# Substitutions in an antibody Fv directed at a crystallin domain

The target, a beta/gamma crystallin 'Greek key' domain-containing protein from Clupeocephala, posed a problem of mixed chemistry. Its strands and loops placed methionines and aromatic rings among acidic and basic side chains, so a binder had to cover nonpolar surface without leaving buried polar groups unpaired.

Target sequence: MNTKMGRIIFYEDNNFQGCSYETSSDCAELTSYLSHCNSCRVESGCFMVYECPNYMGHQTLARRGEYPDNQHLMGMSMSDCIRSCRMIPTHKGQFRDEDV

Starting Fv: VH: EVQLQQSGPELVQPGASVKISCKTSGYTFTLSFMHWVKQSHGKSLEWIGGIAAFFGDTSYKQSFKDKATLTVDKSSSTAYMELNSLTSEDSAVYYCATSLFDYWGQGTLVTVSA VL: DILLTQSPAILSVSPGERVSFSCRASQSVRDLLHWFQQRINGSPRLLIEYISKLKSGIPSRFSGSGSGTDFTLTINSVESEDIADYYCQQMYPPPVTFGSGTKLEIK

The two are predicted to dock like this:
Amino acid sequence: MNTKMGRIIFYEDNNFQGCSYETSSDCAELTSYLSHCNSCRVESGCFMVYECPNYMGHQTLARRGEYPDNQHLMGMSMSDCIRSCRMIPTHKGQFRDEDV
Amino acid sequence: EVQLQQSGPELVQPGASVKISCKTSGYTFTLSFMHWVKQSHGKSLEWIGGIAAFFGDTSYKQSFKDKATLTVDKSSSTAYMELNSLTSEDSAVYYCATSLFDYWGQGTLVTVSA
Amino acid sequence: DILLTQSPAILSVSPGERVSFSCRASQSVRDLLHWFQQRINGSPRLLIEYISKLKSGIPSRFSGSGSGTDFTLTINSVESEDIADYYCQQMYPPPVTFGSGTKLEIK
Repeated sequence: MNTKMGRIIFYEDNNFQGCSYETSSDCAELTSYLSHCNSCRVESGCFMVYECPNYMGHQTLARRGEYPDNQHLMGMSMSDCIRSCRMIPTHKGQFRDEDV
Repeated sequence: EVQLQQSGPELVQPGASVKISCKTSGYTFTLSFMHWVKQSHGKSLEWIGGIAAFFGDTSYKQSFKDKATLTVDKSSSTAYMELNSLTSEDSAVYYCATSLFDYWGQGTLVTVSA
Repeated sequence: DILLTQSPAILSVSPGERVSFSCRASQSVRDLLHWFQQRINGSPRLLIEYISKLKSGIPSRFSGSGSGTDFTLTINSVESEDIADYYCQQMYPPPVTFGSGTKLEIK
């Protein structure tokens, strides 16, 4: 079964401001592309986003949508920028709760 | 409440293998990373490696690449570490820990008899 | 691998004294520098994350500071329950490494 590629756009500043970086794949170190990351949009698919590089630290599932600050994305538990992400393979482009 | 419950102590012969379990509850195990840590008696903590539960891929400290094998069972929210070809240097307490090391298992004592 | 050197190996102090634990990295590390307490027969317990952020439920007498290669854990007024080994840890760059440890003894 072919997995539909996800698409996520990271932004330096809150509310989708500043420089941006788009990816459809894993990124172990977002600070290689952006000095910081405070908002993002998930255009398609799902991504796991991480507080630490190399897919470590506090993580949360980012479904399709807009996240104007890290509090909207991570809730009350995260105060810093996102430092890594991984694309979550989906069945026919759809994420299901069973996949987690 | 997050809990990590490890399997009990092991007394094993040199050359044998042992498989330690770490059963988790109180958080979304399948979205998480699990670390494994060795502590020999009276010594500091040594990172062995970890496993991304959802993706199944592993990361190992180089010295443990041929010693440890990390796996998960997503349906039971349980992580496993298998240690092979045991020697007396492998006698230690082994811990599992959550991704930020904010929750730890109680430790599993492995004793390799002489 | 990043070497974390803790000094001294043993601190022996009286109750109520202020004590500081030193952790020095072999090269500059990121803010992923954490401190752990381990009581005899216990598992490590996270005290301080990100150099200076006190973990929820940890007494306010604990604090952390530092940057670059030099980091300090401080107990403002030592209590008998603080008898333990203390470890620093860095999580980036890989592999994760722990410090050599400092044992706190109460006179």

All structures and outcomes here were computed rather than measured, and are plausible but untested predictions. Numbering is sequential along each chain. Binder residues carry the label VH or VL, and unlabelled residues belong to the target. Each variant was compared with its parent, the best design up to that point.

## 1. VH Phe55, VH Ser99 and VL Lys53

Changing VH phenylalanine 55 to leucine, VH serine 99 to tyrosine and VL lysine 53 to glutamine gave a variant that scored below the starting Fv, which remained the parent. Neither could be placed reliably on the target, so contacts could not explain the difference.

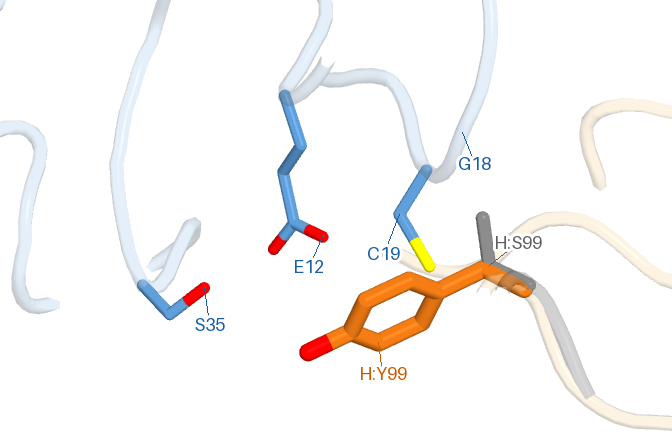
VH serine 99 to tyrosine, with the parent laid onto the variant's pose, showing the old side chain in gray, the new in orange and target Glu12, Gly18, Cys19 and Ser35 in blue. The close-ups each come from a single predicted structure, whose polar contacts are dashed; the discussion ignores those that don't recur across predictions.

## 2. VH Thr28 and VH Ser99

With VH threonine 28 to asparagine and VH serine 99 to asparagine, the variant scored far above the parent and replaced it. A defined pose emerged, in which VH Asn99 of CDR-H3 hydrogen-bonded to Gln59 and VH Asn28 grazed Val100. An amide reaches further than a serine hydroxyl and may have helped anchor CDR-H3, but neither substitution was tested alone.

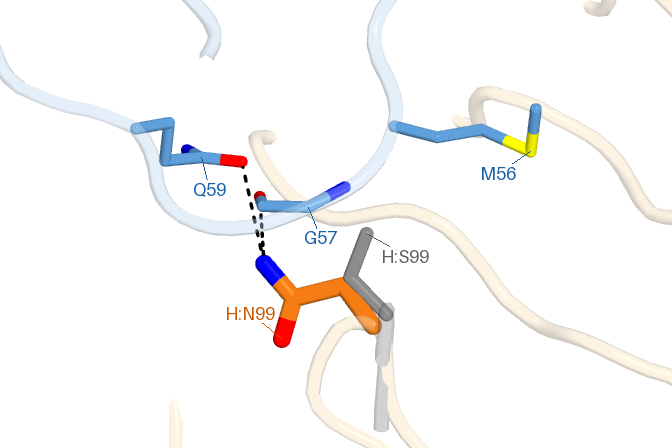
VH serine 99 to asparagine, with target Met56, Gly57 and Gln59.

## 3. VH Ala52, VL Asp31 and VL Tyr50

The combination of VH alanine 52 to glutamate, VL aspartate 31 to histidine and VL tyrosine 50 to serine scored below the parent. VL Tyr50 had hydrogen-bonded to Glu51 and rested against it and Met78, whereas the other two residues made only marginal contact. Serine is probably too short to do the same, although the variant's pose was too uncertain to show this.

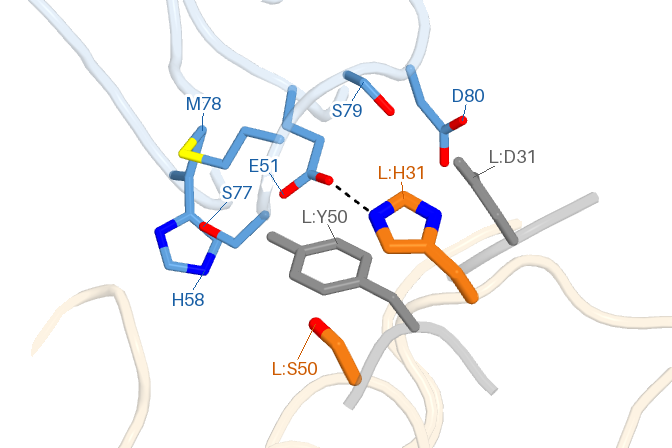
VL aspartate 31 to histidine and VL tyrosine 50 to serine, near target Glu51, Met78 and Ser79.

## 4. VH Phe54 and VH Asn99

A variant carrying VH phenylalanine 54 to tyrosine and VH asparagine 99 to alanine scored far below the parent. It lacked a dependable pose. Alanine could not supply a side-chain hydrogen bond to Gln59, and tyrosine added a hydroxyl to a ring that had skimmed Asp99 and Val100 of the target. Either change could have been responsible.

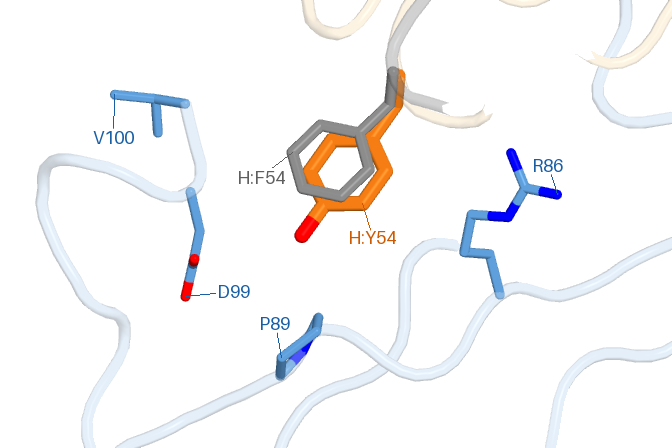
VH phenylalanine 54 to tyrosine, laid onto the parent's pose, with target Arg86, Pro89, Asp99 and Val100.

## 5. VH Asp57 and VL Lys53

Together, VH aspartate 57 to asparagine and VL lysine 53 to serine scored below the parent. VH Asp57 had formed a salt bridge with Arg86 and lain against Tyr55, but the neutral amide only brushed Arg86. VL Ser53 lost the lysine's faint contact with Met76. The missing charge pair seemed the likelier cause.

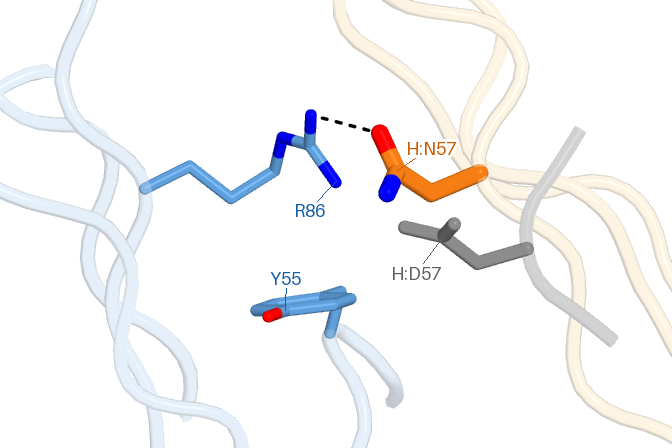
VH aspartate 57 to asparagine, with target Tyr55 and Arg86.

## 6. VH Phe33 and VL Tyr50

After VH phenylalanine 33 to tryptophan and VL tyrosine 50 to arginine, the design scored far below the parent. VH Phe33 had sat against Met56 and VL Tyr50 against Glu51 and Met78, but the variant could not be placed with confidence. The larger indole may have crowded Met56, or arginine, despite a charge complementary to Glu51, may have replaced the ring poorly.

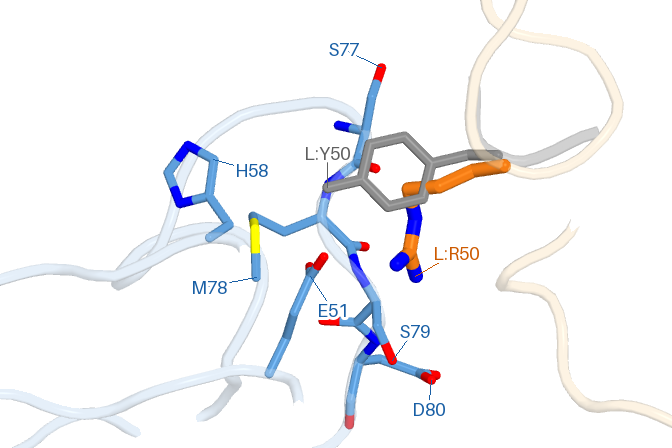
VL tyrosine 50 to arginine, laid onto the parent's pose, near target Glu51, Met78 and Asp80.

## 7. VL Pro93

The single substitution VL proline 93 to alanine scored below the parent. The proline had made no lasting contact with the target, yet the pose became uncertain without it. Contacts did not explain this, though proline restricts the backbone and may have held CDR-L3 in shape.

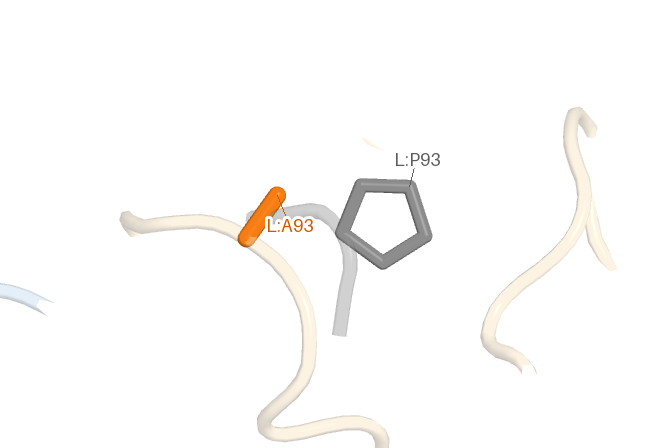
VL proline 93 to alanine, with no target residue close enough to be drawn.

## 8. VH His35, VH Phe54 and VL Tyr92

This variant combined VH histidine 35 to threonine, VH phenylalanine 54 to tyrosine and VL tyrosine 92 to leucine, and scored far below the parent. VH His35 had lightly touched Met56, and VL Tyr92 had leaned on Pro53 and Arg83. As in variant 4, no reliable pose remained, which cast suspicion on the shared VH Tyr54 without isolating it.

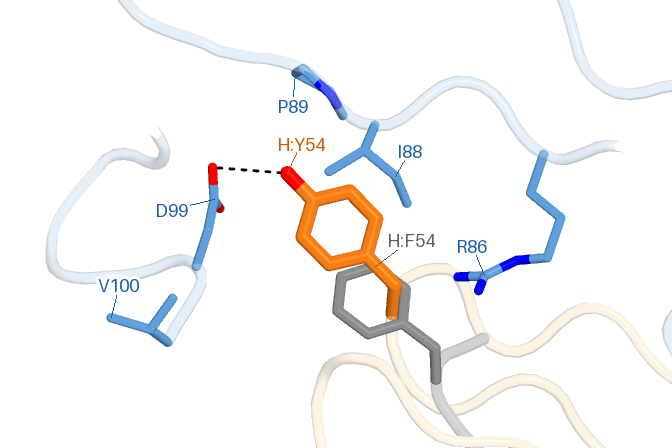
VH phenylalanine 54 to tyrosine, with target Arg86, Ile88, Pro89, Asp99 and Val100.

## 9. VH Leu31, VH Thr58 and VL Tyr92

With VH leucine 31 to arginine, VH threonine 58 to alanine and VL tyrosine 92 to leucine, the variant scored about level with the parent, which was retained. The pose shifted. VH Arg31 met His58 instead of Val100 and kept a backbone hydrogen bond to Gln59, an interaction that needs no particular side chain. VL Leu92 stayed on Pro53 but exchanged Arg83 for Glu29, and VH position 58 still had no steady contact. The exchanges apparently balanced.

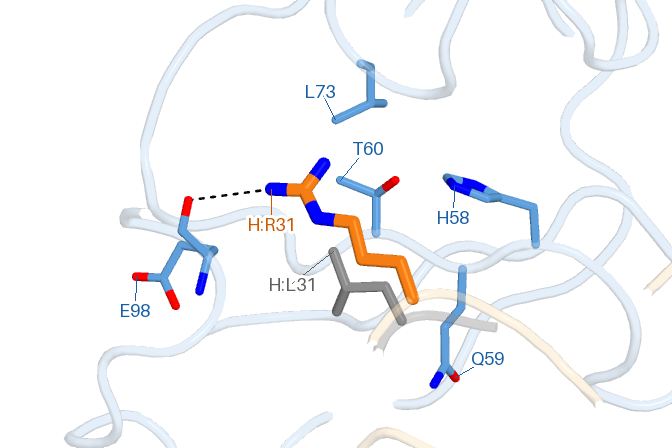
VH leucine 31 to arginine, with the parent laid onto the variant's pose, near target His58, Gln59 and Thr60.

## 10. VH Ala52, VL Tyr92 and VL Pro94

The set of VH alanine 52 to aspartate, VL tyrosine 92 to asparagine and VL proline 94 to leucine scored above the parent and was carried forward. Where alanine had grazed Tyr55 and Arg86, VH Asp52 hydrogen-bonded to target Tyr50. VL Asn92 kept the Pro53 contact and hydrogen-bonded to Glu29 and Asn54, while VL Leu94 covered Asn54 and Met56 rather than Pro53.

Elsewhere, VH Asp102 gained a hydrogen bond to His58, VL Arg30 met Thr31 and VL Leu32 met Cys52. Better polar pairing and more nonpolar cover for Met56 plausibly both helped, but their shares could not be separated.

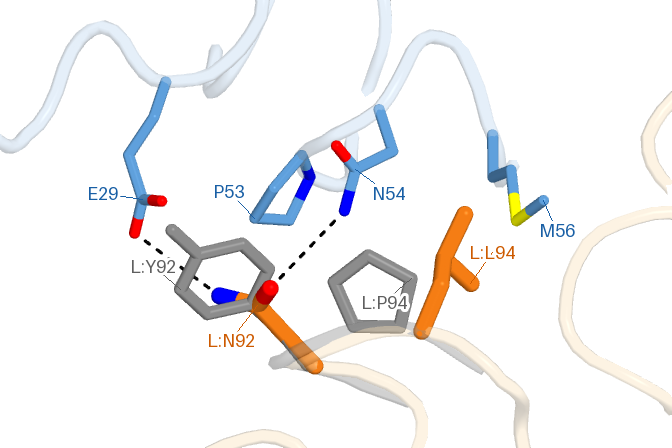
VL tyrosine 92 to asparagine and VL proline 94 to leucine, with the parent laid onto the variant's pose, near target Glu29, Pro53, Asn54 and Met56.

## 11. VL Pro93

Made in the new background, VL proline 93 to alanine scored above the parent and was kept. The alanine only brushed Asn54, but contacts around it changed. VL Arg30 traded packing against Thr31 for a salt bridge with Glu29, the VH Phe54 backbone hydrogen-bonded to Lys92, and VH Leu100 reached His58. VL Asn92 lost its bond to Glu29, and VH Asn99 left Gly57.

The same substitution had been unfavorable in variant 7. With both neighbors since replaced, the loop may have benefited from a freer backbone.

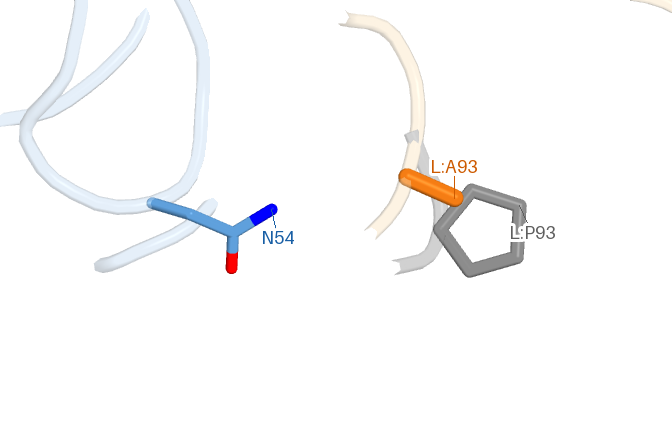
VL proline 93 to alanine, with target Asn54.

## 12. VH Ser32, VH Ser59 and VH Asp102

Changing VH serine 32 to histidine, VH serine 59 to valine and VH aspartate 102 to phenylalanine produced a variant that scored far below the parent. Its placement was unreliable. Phenylalanine could not reproduce the aspartate's hydrogen bond to His58, and bulkier residues may have fitted poorly where the serines had just reached Gln59 and Met56, respectively.

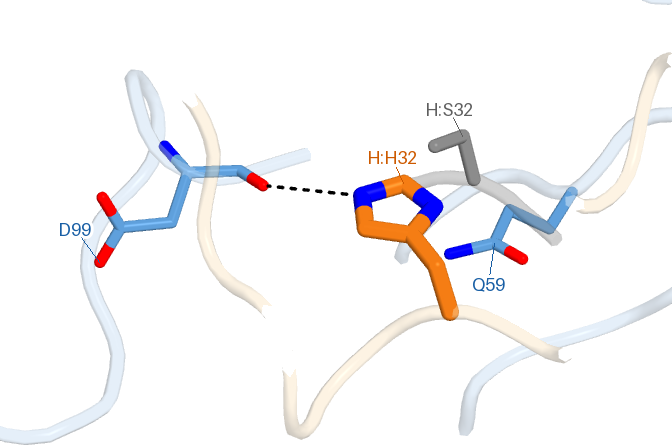
VH serine 32 to histidine, with target Gln59 and Asp99.

## 13. VH Phe55 and VH Asn99

The pairing of VH phenylalanine 55 to methionine with VH asparagine 99 to serine scored below the parent. The ring had spanned Met48, Arg86 and Ile88, whereas methionine retained only Arg86. VH Ser99 kept the asparagine's contact with His58 and added Gly57. Reduced cover of the nonpolar patch was therefore the more evident explanation, though an unproven one.

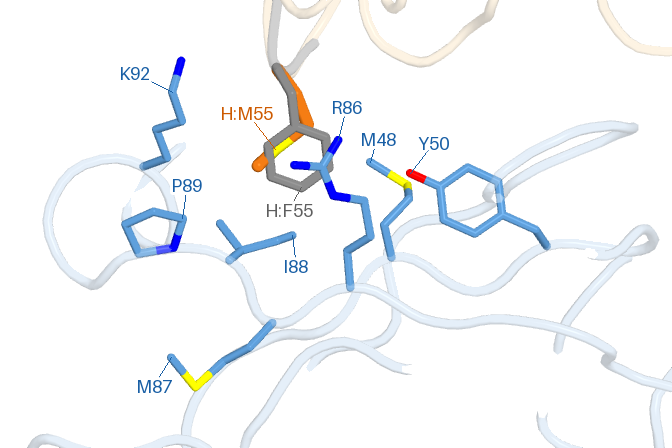
VH phenylalanine 55 to methionine, near target Met48, Arg86 and Ile88.

## 14. VH Ser32, VH Phe55 and VH Asp102

A variant with VH serine 32 to tyrosine, VH phenylalanine 55 to leucine and VH aspartate 102 to glutamate scored far below the parent. VH Tyr32 still skimmed Gln59, and VH Glu102 preserved the hydrogen bond to His58. VH Leu55 held Arg86 and Ile88 but lost Met48, as did VH Leu31, and the VH Phe54 backbone bond to Lys92 disappeared. Uncovering Met48 may have contributed to the large decline.

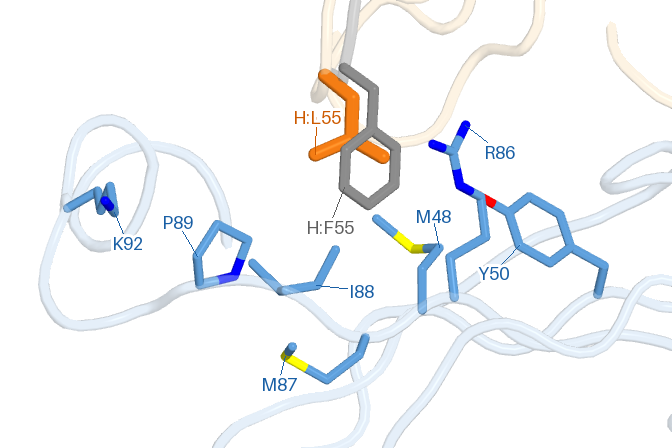
VH phenylalanine 55 to leucine, near target Met48, Arg86, Ile88 and Lys92.

## 15. VH Gly56, VH Thr58 and VL Leu94

With VH glycine 56 to glutamate, VH threonine 58 to alanine and VL leucine 94 to isoleucine, the variant scored above the parent and succeeded it. Neither VH position engaged the target steadily before or after, and VL Ile94 covered Asn54 and Met56 as leucine had. Packing was lost between VH Leu100 and His58 and between VL Tyr50 and Glu51. The contacts thus did not account for the gain.

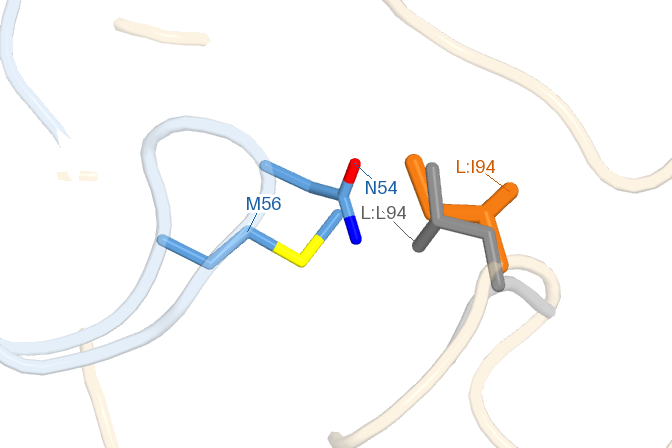
VL leucine 94 to isoleucine, with target Asn54 and Met56.

## 16. VH Leu31, VH Phe55 and VH Leu100

In combination, VH leucine 31 to valine, VH phenylalanine 55 to methionine and VH leucine 100 to phenylalanine scored far below the parent. VH Val31 stayed on Met48, but VH Met55 left it, lying against Arg86, Pro89 and Lys92. VH Phe100 met Cys52, Gly57 and His58 in place of Glu51, while VL Leu32 and VL Tyr50 regained packing with Cys52 and Glu51, respectively. These additions may have been outweighed by the missing ring over Met48 or by extra bulk in CDR-H3.

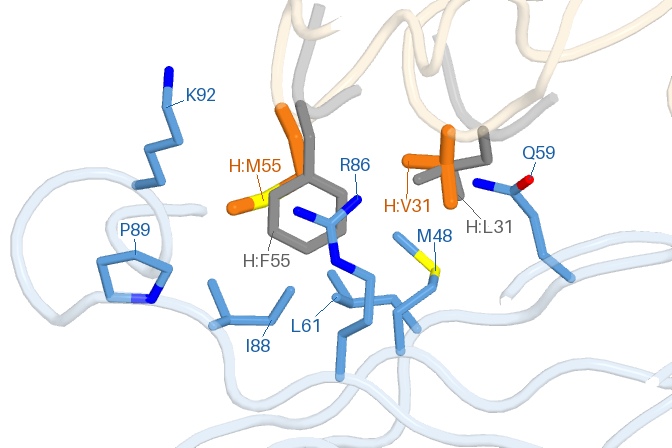
VH phenylalanine 55 to methionine and VH leucine 31 to valine, near target Met48, Arg86, Pro89 and Lys92.

## The best design and the preferences of the site

Variant 15 was the best overall, scoring far above the starting Fv with a confidently predicted interface. It carried VH Asn28, VH Asp52, VH Glu56, VH Ala58, VH Asn99, VL Asn92, VL Ala93 and VL Ile94.

Final Fv: VH: EVQLQQSGPELVQPGASVKISCKTSGYNFTLSFMHWVKQSHGKSLEWIGGIDAFFEDASYKQSFKDKATLTVDKSSSTAYMELNSLTSEDSAVYYCATNLFDYWGQGTLVTVSA VL: DILLTQSPAILSVSPGERVSFSCRASQSVRDLLHWFQQRINGSPRLLIEYISKLKSGIPSRFSGSGSGTDFTLTINSVESEDIADYYCQQMNAIPVTFGSGTKLEIK

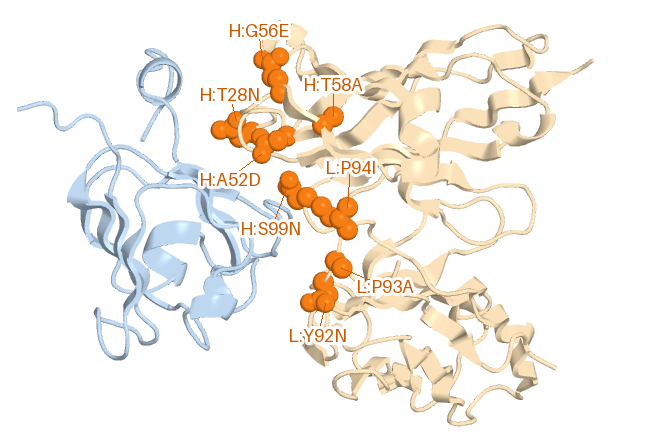
The final complex, with the target in pale blue, the binder in pale orange and side chains that differ from the start as orange spheres.

The predictions favored nonpolar cover around the target's Met48 and Met56. VH Leu31, VH Phe54 and VH Phe55 gathered on Met48, with VH Phe54 extending to Ile88, Lys92 and Phe95. VH Phe33, framework VH Trp47, VL Met91 and VL Ile94 surrounded Met56.

Around these patches, they favored matched polar partners. Salt bridges joined VH Asp57 to Arg86, VL Arg30 to Glu29, VL Asp31 to Arg83 and VL Lys53 to Asp80, although VH Lys74 remained near the like-charged Lys92. Hydrogen bonds linked VH Asp52 to target Tyr50, VL Tyr50 to Glu51, and VH Asp102 to His58, against which VH Asn99 also rested.

The predictions disfavored variants that replaced the aromatic residues at VH 33, VH 54, VH 55 or VL 50, or removed the acids at VH 57 or VH 102, though each such change came with others. Only VL 93 was varied alone, and there they favored proline in the original CDR-L3 but alanine in the background containing VH Asp52, VL Asn92 and VL Leu94.